A talk on one nanobody, one protein surface, and what each change does between them

The surface our binder covers is a mixed one. Greasy side chains on neighbouring strands form its middle, a positive charge sits among them, and negative charges lie towards the edges, where a helix and a loop join in. It belongs to UPF0235 protein A2227_04950, from the Patescibacteria group. Everything here is computed: a structure prediction model supplies the poses, and its score for the interface, not a laboratory assay, decides how each candidate ranks.

The target, possibly one domain of the full protein, reads: MLSEFKKQLAEKKELYLRLKIRPGAGANKIKEIMSDDTVKIDIAAAPVKGKANDELAKFLAREFSVPRKNVIILSGAADKTKLVKILTKL

The binder is a nanobody, numbered straight along its chain, and our first template reads: QVQLVESGGGLVQAGGSLRLSCAASGITDRNYYIGWYRQAPGKERELVAGIDLLSGLIYYADSVKGRFTISRDNAKNTVYLQMNSLKPEDTAVYYCAATKVSRVNPTYWGQGTQVTVSS

Co-folded model of the target and the binder:
Amino acid sequence: MLSEFKKQLAEKKELYLRLKIRPGAGANKIKEIMSDDTVKIDIAAAPVKGKANDELAKFLAREFSVPRKNVIILSGAADKTKLVKILTKL
Amino acid sequence: QVQLVESGGGLVQAGGSLRLSCAASGITDRNYYIGWYRQAPGKERELVAGIDLLSGLIYYADSVKGRFTISRDNAKNTVYLQMNSLKPEDTAVYYCAATKVSRVNPTYWGQGTQVTVSS
Repeated sequence: MLSEFKKQLAEKKELYLRLKIRPGAGANKIKEIMSDDTVKIDIAAAPVKGKANDELAKFLAREFSVPRKNVIILSGAADKTKLVKILTKL
Repeated sequence: QVQLVESGGGLVQAGGSLRLSCAASGITDRNYYIGWYRQAPGKERELVAGIDLLSGLIYYADSVKGRFTISRDNAKNTVYLQMNSLKPEDTAVYYCAATKVSRVNPTYWGQGTQVTVSS
């Protein structure tokens, strides 16, 4: 599901993602990619923003094979819609 | 082709205000993040404020929170940066940039506008 995003990250060493988050889910899961390229994600963490953001960052770090510190929430830390930047170490 | 033109820079005394404009053309959908960046001599370019056109989410750097306000006029495809309570350390070239937030993330930069805050 994320193959084009992973290609962007591999080639350009950075990736911007718009995400729509559903906290309080039973598991972390990529649900769908919307027509505007927003990625819908279920997060297995309480809908307390600090917990869901931390779990999201850990999930994305594993998904994109980058260190946790390379997943940066640029906007929407207190919102279910988020803009995230992912970087690789070159 | 996306093009960005900044305006509104100038010389202002400390405590004063300026309003920067970023006129965007070639943006065919709302799937862009518009950022205001600044670069002072000898320093790296830093993001000071940004707006996601699709969601309306706004970002401010800690150094400008409460003093700068980003806004947009959708009818004119223009993003504004209202800069109040200006300080000499705000002196920099200010750039507007647009990043397409899709599966490929091209970024387009304006030419920059100088802001100089005298003490």

In the template's first loop, Asn31 hydrogen-bonds to the target's Arg18 and to the backbone of Asp36, while Tyr33 rests on Leu83. In the second loop, Asp52 forms a salt bridge with Arg18, Leu54 covers Arg18 and Asp36, Leu57 lies over Ser75 to Thr81, and Tyr59 meets Leu74. In the third, Thr99 touches Tyr16, Val101 sits against Leu17, Arg18 and Leu83, Arg103 pairs with Glu4 and Asp37, and Asn105 holds Gln8 and Tyr16.

We begin with p.Arg103Tyr in the third loop. This candidate is predicted to bind more weakly, so the template stays. Arg103 makes salt bridges to the target's Glu4 and Asp37 and also lies against Phe5 and Ile33. Tyrosine can offer a ring but no positive charge, which probably leaves those two acids unanswered. Its own pose is too uncertain to read contacts from.

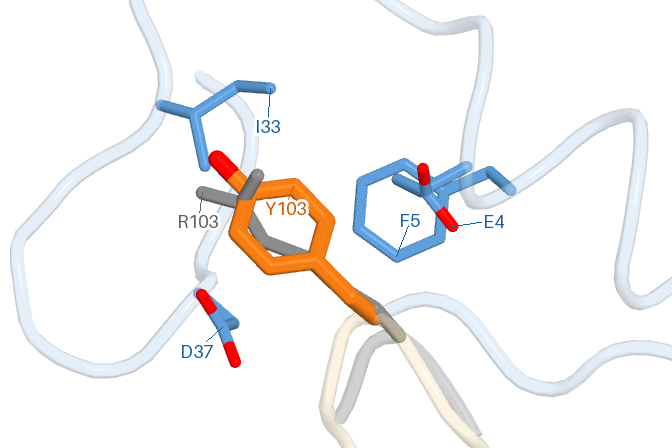
Close-up of p.Arg103Tyr, with the old side chain in gray, the new one in orange and the target's Glu4, Phe5, Ile33 and Asp37 in blue. Throughout, dashed lines are the polar contacts of just the one model drawn; the text counts only contacts that most of the models share.

The next candidate carries p.Asp52Glu. Predicted affinity falls sharply, and the template is kept. Asp52 is the partner of the target's Arg18. Glutamate has the same charge on a longer side chain, so the likely lesson is that charge alone is not enough and size matters too. The model gives no reliable placement for the glutamate.

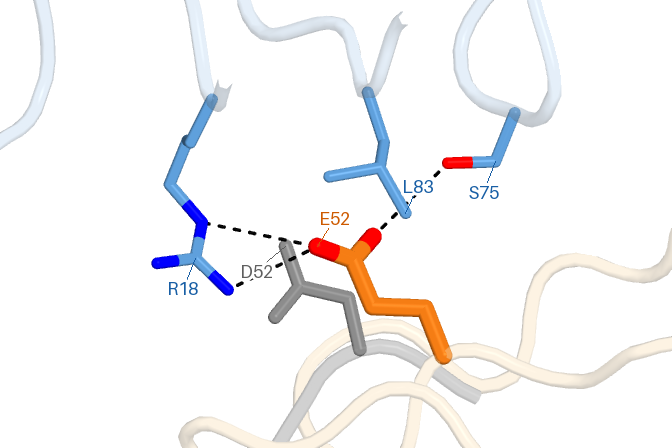
Close-up of p.Asp52Glu beside the target's Arg18, Ser75 and Leu83.

Now three changes arrive together: p.Asn31Thr, p.Tyr32Gln and p.Leu57Pro. The candidate ranks far lower, and the template is unchanged. Asn31 has its two hydrogen bonds at stake and Leu57 a broad contact with Ser75, Gly76, Asp79 and Thr81, whereas Tyr32 only grazes Arg18. Proline is smaller and more rigid than leucine, which may cost some of that cover, but the trio cannot be separated.

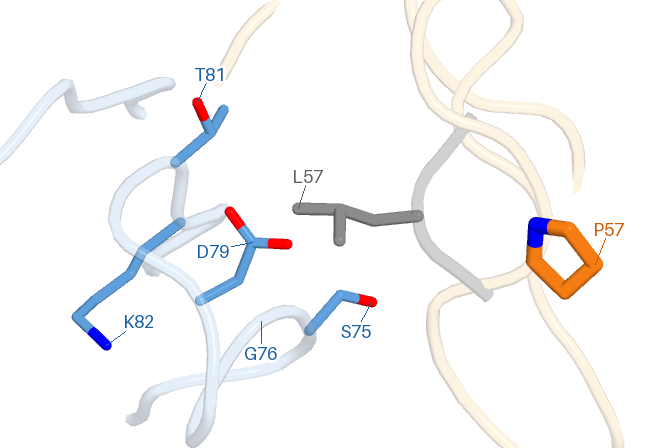
Close-up of p.Leu57Pro, laid onto the earlier design's pose, with the target's Ser75, Gly76, Asp79, Thr81 and Lys82.

A pair follows, p.Tyr33Met and p.Ser55Gly. Together they are expected to reduce affinity, and we go on with the same template. Tyr33 rests on the target's Leu83, while Ser55 makes only slight contact with Thr81. Methionine is greasy but has no ring, so lost aromatic surface is one possible reason. The two effects stay entangled.

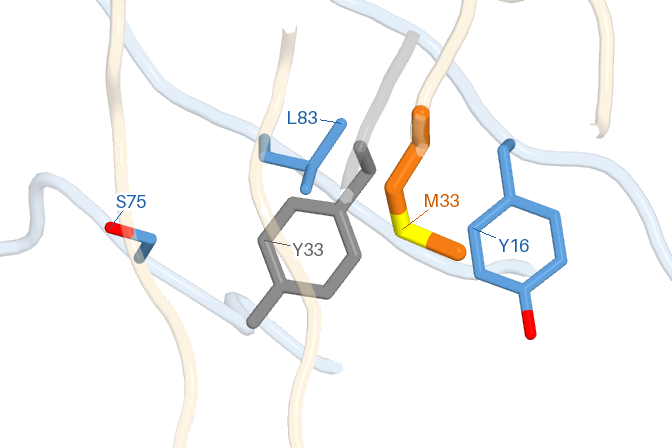
Close-up of p.Tyr33Met near the target's Tyr16, Ser75 and Leu83.

The same position is then tested alone, with p.Tyr33Asp. This is predicted to impair binding severely, and the template stands. A charged aspartate replaces a large ring next to the target's Leu83, and a charge is presumably a poor neighbour for a greasy side chain. No dependable pose is available for Asp33.

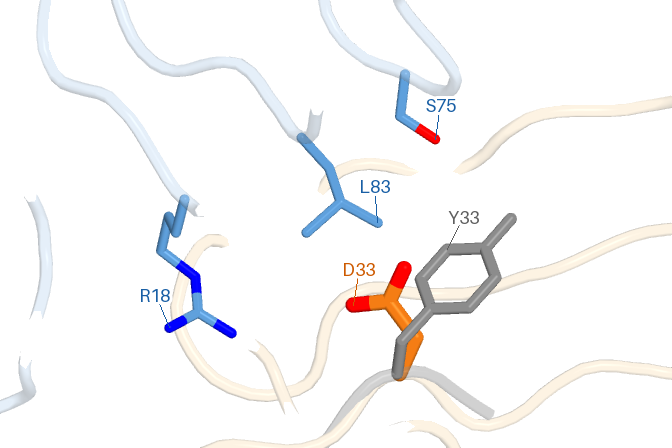
Close-up of p.Tyr33Asp, laid onto the earlier design's pose, with the target's Arg18, Ser75 and Leu83.

In the third loop, we try p.Val101Gln. The candidate ranks lower than the template, which is retained. Val101 lies against the target's Leu17, Arg18 and Leu83. Glutamine is longer and polar, and probably fits this largely greasy contact less well, though its exact placement is unclear.

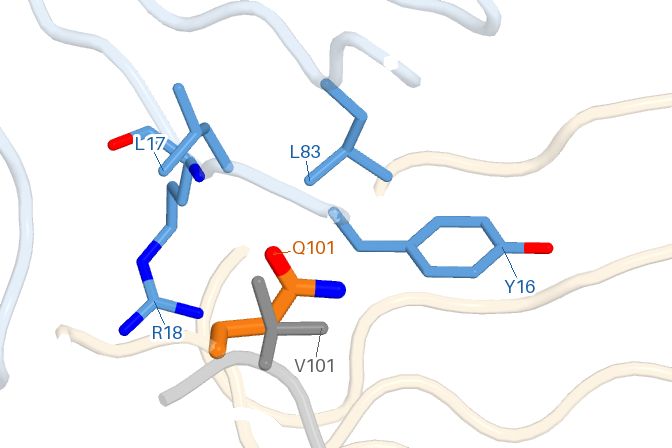
Close-up of p.Val101Gln with the target's Tyr16, Leu17, Arg18 and Leu83.

Position 101 returns as p.Val101Ile, joined by p.Leu57His. The pair is predicted to improve binding and becomes the new template. Ile101 touches Tyr16, Arg18 and Leu83, and His57 hydrogen-bonds to Ser75 and to the backbone of Gly76. Asp52 and Ser55 also gain hydrogen bonds to Ser75, while Asn31 loses its bond to the backbone of Asp36. Isoleucine's extra greasy bulk may help, but nothing here divides the credit.

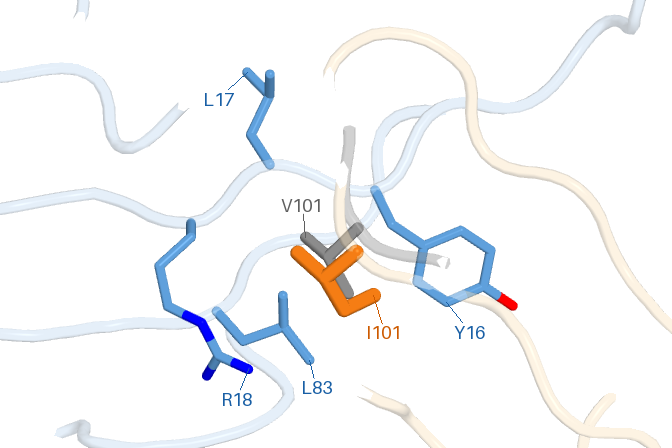
Close-up of p.Val101Ile with the target's Tyr16, Leu17, Arg18 and Leu83.

On this template come p.Ser55Asn, p.Ser102Glu and p.Asn105Asp. Predicted affinity drops steeply, so none is carried forward. Ser55 holds Ser75, and Asn105 bonds to Gln8 and to the backbone of Tyr16. Ser102 has only glancing contacts, one of them with the target's Asp37, and a glutamate there may bring unwelcome negative charge close to that acid. Which change does the damage is unknown.

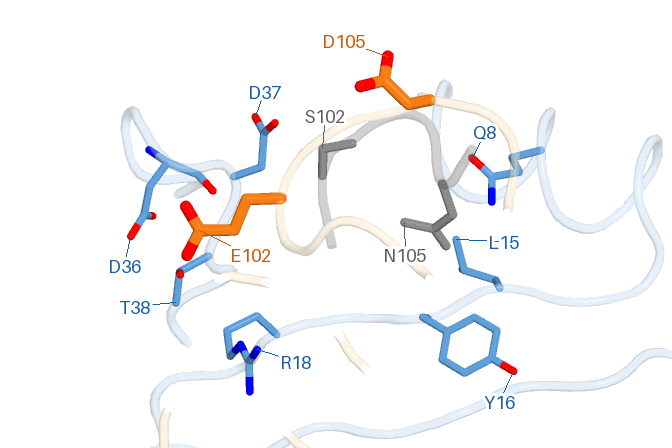
Close-up of p.Ser102Glu and p.Asn105Asp, laid onto the earlier design's pose, with target residues from Gln8 to Thr38.

Back at position 33, the change is p.Tyr33Val, alone. The candidate is expected to bind more weakly, and the template is kept. Tyr33 now reaches the target's Tyr16, Leu74 and Leu83; Val33 keeps only Leu83. Valine is greasy but small, so lost cover is a reasonable explanation. Ser55 and His57 also lose their hydrogen bonds to Ser75.

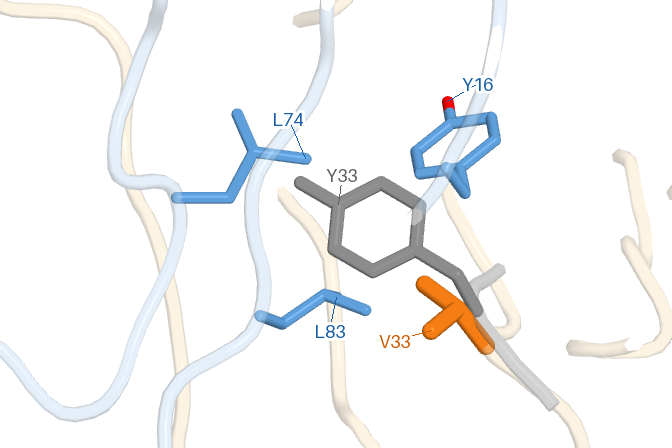
Close-up of p.Tyr33Val with the target's Tyr16, Leu74 and Leu83.

Three more changes come at once: p.Leu54Arg, p.Ser102Arg and p.Asn105Thr. This candidate ranks far below the template, which does not move. Leu54 lies on the target's Arg18, so an arginine there would set two positive charges side by side, a plausible source of repulsion. Asn105 also gives up a side chain with several hydrogen bonds. The shares cannot be told apart.

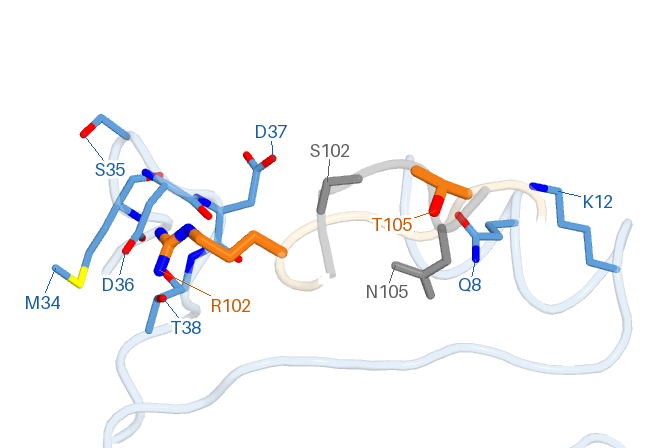
Close-up of p.Ser102Arg and p.Asn105Thr, laid onto the earlier design's pose, with target residues from Gln8 to Thr38.

Next is p.Tyr33Phe, which removes one hydroxyl and keeps the ring. It is predicted to bind more tightly, and it becomes the template. Phe33 stays against the target's Leu74 and Leu83, though it no longer registers contact with Tyr16. A wholly greasy ring probably suits the two leucines better than one bearing a polar group.

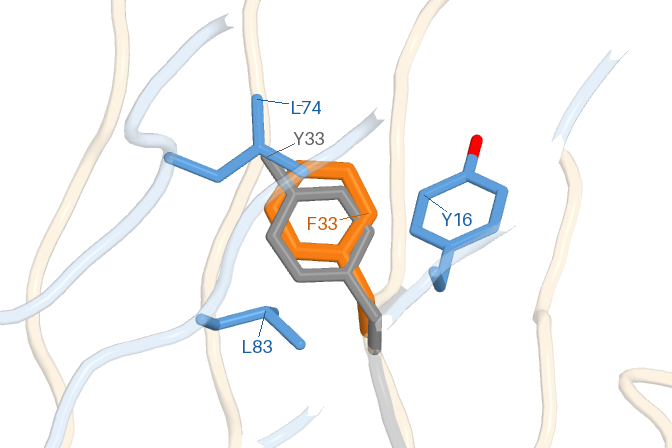
Close-up of p.Tyr33Phe with the target's Tyr16, Leu74 and Leu83.

We return to Asp52 with p.Asp52Gln. Predicted affinity falls by a wide margin, and the template holds. Gln52 keeps a hydrogen bond to the target's Ser75 and contact with Leu83, but its salt bridge to Arg18 is gone. A neutral side chain cannot replace that charge pairing, which likely accounts for much of the loss. Leu54 also leaves Arg18.

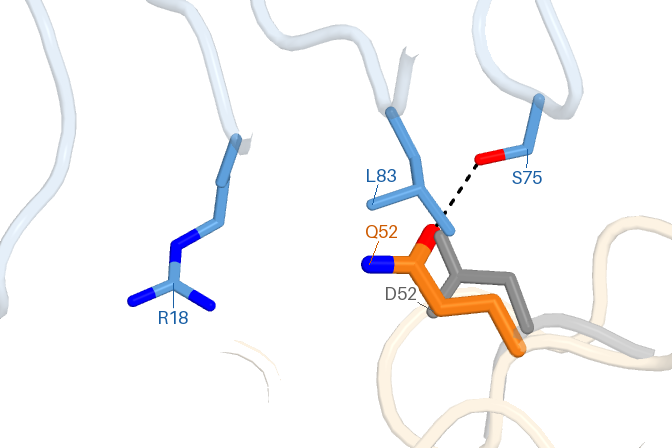
Close-up of p.Asp52Gln with the target's Arg18, Ser75 and Leu83.

The following candidate combines p.Phe33Leu, p.Tyr59Pro and p.Ser102Asp. It is expected to reduce affinity greatly, and the template remains. Phe33 covers Leu74 and Leu83, and Tyr59 covers Ile72 and Leu74. Two aromatic rings vanish at once, a likely loss of greasy contact, but no single change can be blamed.

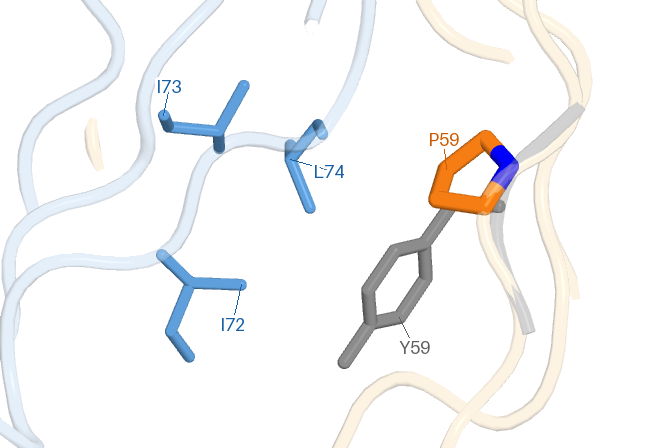
Close-up of p.Tyr59Pro, laid onto the earlier design's pose, with the target's Ile72, Ile73 and Leu74.

Another trio is p.Phe33Asn, p.Leu54Phe and p.Thr99Ser. The prediction is for much weaker binding, and we keep the template. Asn33 would place a polar group beside the target's Leu74 and Leu83, which probably hurts. Phe54 and Ser99 alter the contacts with Arg18 and Tyr16, and their effects remain hidden within the group.

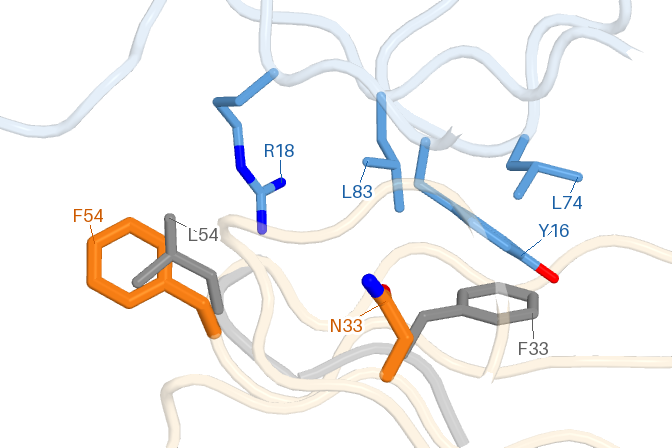
Close-up of p.Phe33Asn and p.Leu54Phe, laid onto the earlier design's pose, with the target's Tyr16, Arg18, Leu74 and Leu83.

Then come p.Asp29Ser, p.His57Leu and p.Asn105Gln. The candidate ranks higher and supplies the new template. Position 29 has no steady contact with the target in either version. Leu57 gives up the histidine's hydrogen bonds but reaches Ser75, Thr81 and Lys82. Gln105 loses a side-chain bond to Gln8, yet keeps its backbone bond to Gln8 and its side-chain bond to the backbone of Tyr16. Asn31 also regains the backbone of Asp36. The contacts do not show which change matters most.

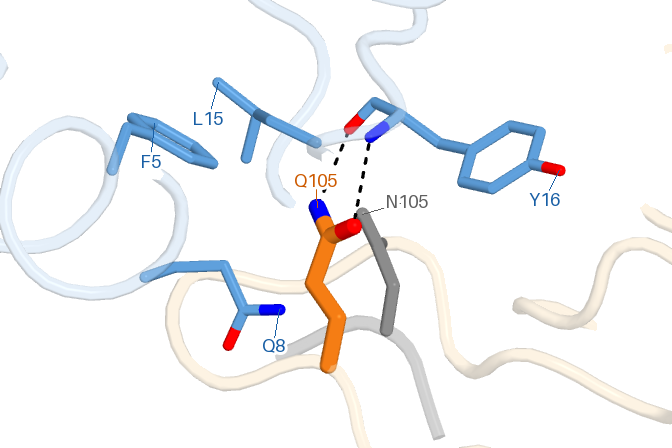
Close-up of p.Asn105Gln with the target's Phe5, Gln8, Leu15 and Tyr16.

Position 52 comes up again, as p.Asp52Met. Binding is predicted to be heavily impaired, and the template stays. Met52 only skims the target's Arg18, without a salt bridge. The lost negative charge is again the likely cause. Around it, Asn31 lets go of the backbone of Asp36, and Leu54 loses both Arg18 and Asp36.

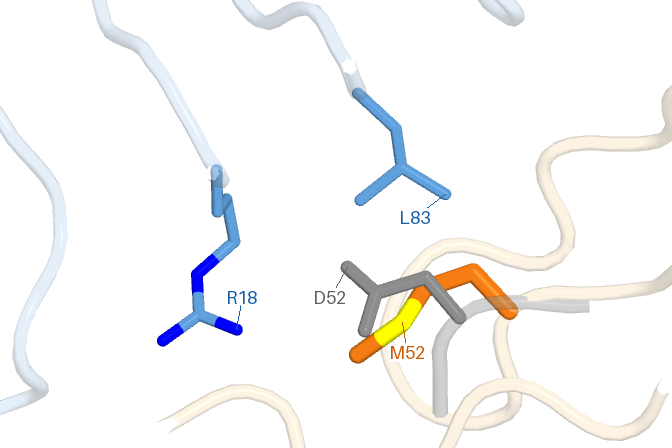
Close-up of p.Asp52Met with the target's Arg18 and Leu83.

A pair follows: p.Tyr59Ile and p.Val104Gly. It ranks far lower, and the template is unchanged. Ile59 still touches Leu74 and even adds Leu83, while position 104 barely meets Gln8 before or after. Elsewhere, Phe33 loses Tyr16 and Arg103 loses Phe5. These modest shifts do not fully explain so large a fall.

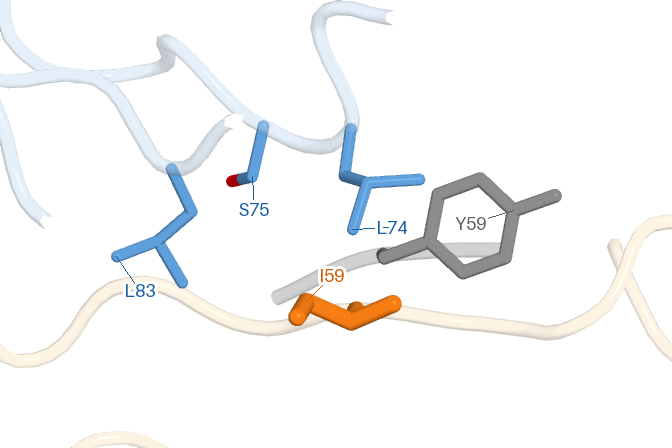
Close-up of p.Tyr59Ile with the target's Leu74, Ser75 and Leu83.

On its own, p.Leu54His is tried next. Predicted affinity falls, and the template is retained. Yet His54 keeps contact with the target's Arg18 and Asp36 and adds a hydrogen bond to Asp36. The contacts alone would not have told us this; an extra hydrogen bond does not guarantee a better rank.

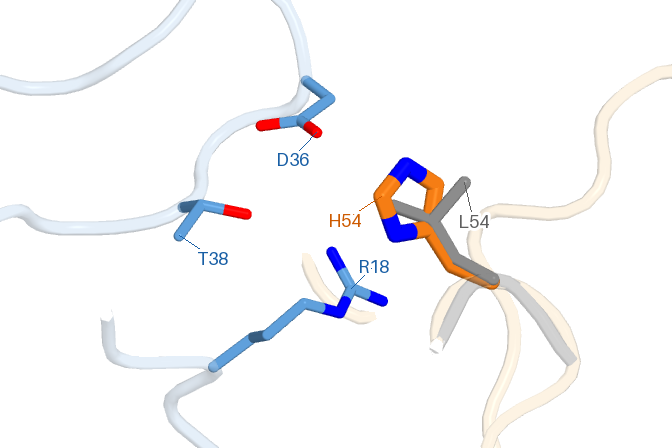
Close-up of p.Leu54His with the target's Arg18, Asp36 and Thr38.

Now p.Phe33Leu returns, this time with p.Ser55Thr. The pair is expected to weaken binding markedly, and the template is not replaced. Leu33 keeps Tyr16 but loses Leu83, perhaps because it lacks the reach of a ring. Thr55 gains contact with Arg18, while Arg103 loses its packing on Glu4. The two changes remain unseparated.

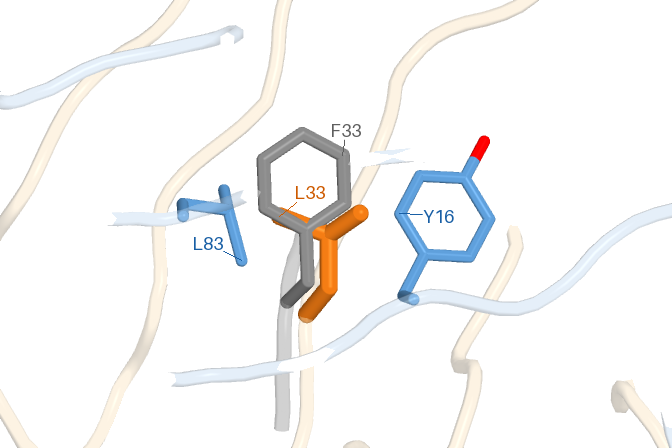
Close-up of p.Phe33Leu with the target's Tyr16 and Leu83.

The template still standing is therefore the best design overall, and it ranks far above the starting one. It differs by p.Asp29Ser, p.Tyr33Phe, p.Val101Ile and p.Asn105Gln, with Leu57 back as it began. Its sequence reads: QVQLVESGGGLVQAGGSLRLSCAASGITSRNYFIGWYRQAPGKERELVAGIDLLSGLIYYADSVKGRFTISRDNAKNTVYLQMNSLKPEDTAVYYCAATKISRVQPTYWGQGTQVTVSS

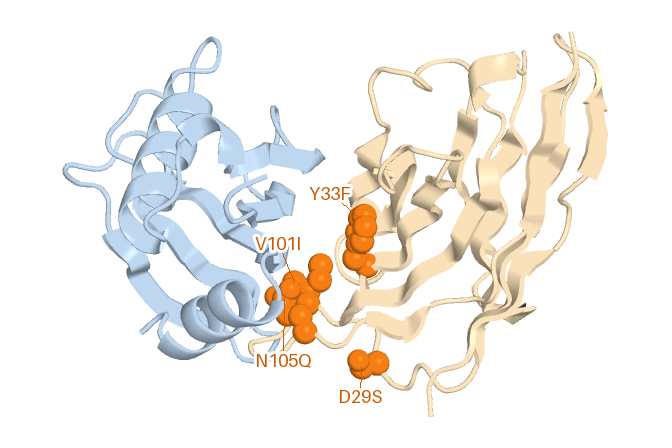
The whole final complex, with the target in pale blue, the binder in pale orange and the side chains that differ from the start as orange spheres.

So what does this target want from a binder? The predictions favor an aspartate at 52 to pair with the target's Arg18; glutamate, glutamine and methionine each fall far behind on their own. They favor a greasy aromatic ring at 33, over Leu83 and its neighbours: phenylalanine outranks tyrosine, while valine and aspartate, tested alone, rank lower. At 103, arginine answers Glu4 and Asp37 better than tyrosine does.

At 101 a greasy side chain is favored. Glutamine alone ranks lower, while isoleucine's benefit is less certain because it arrived with another change. Leucine is preferred to histidine at 54. Glutamine at 105 belongs to the best design, but its own share is unknown, and so is the choice between leucine and histidine at 57. Asn31 and Tyr59 are sensible to keep for their contacts, although their replacements were only tested in groups.

What to avoid, on these predictions, is losing or lengthening the acid at 52, putting charge at 33, or trading away the arginine at 103. And count hydrogen bonds with care: a new one can come with a lower rank.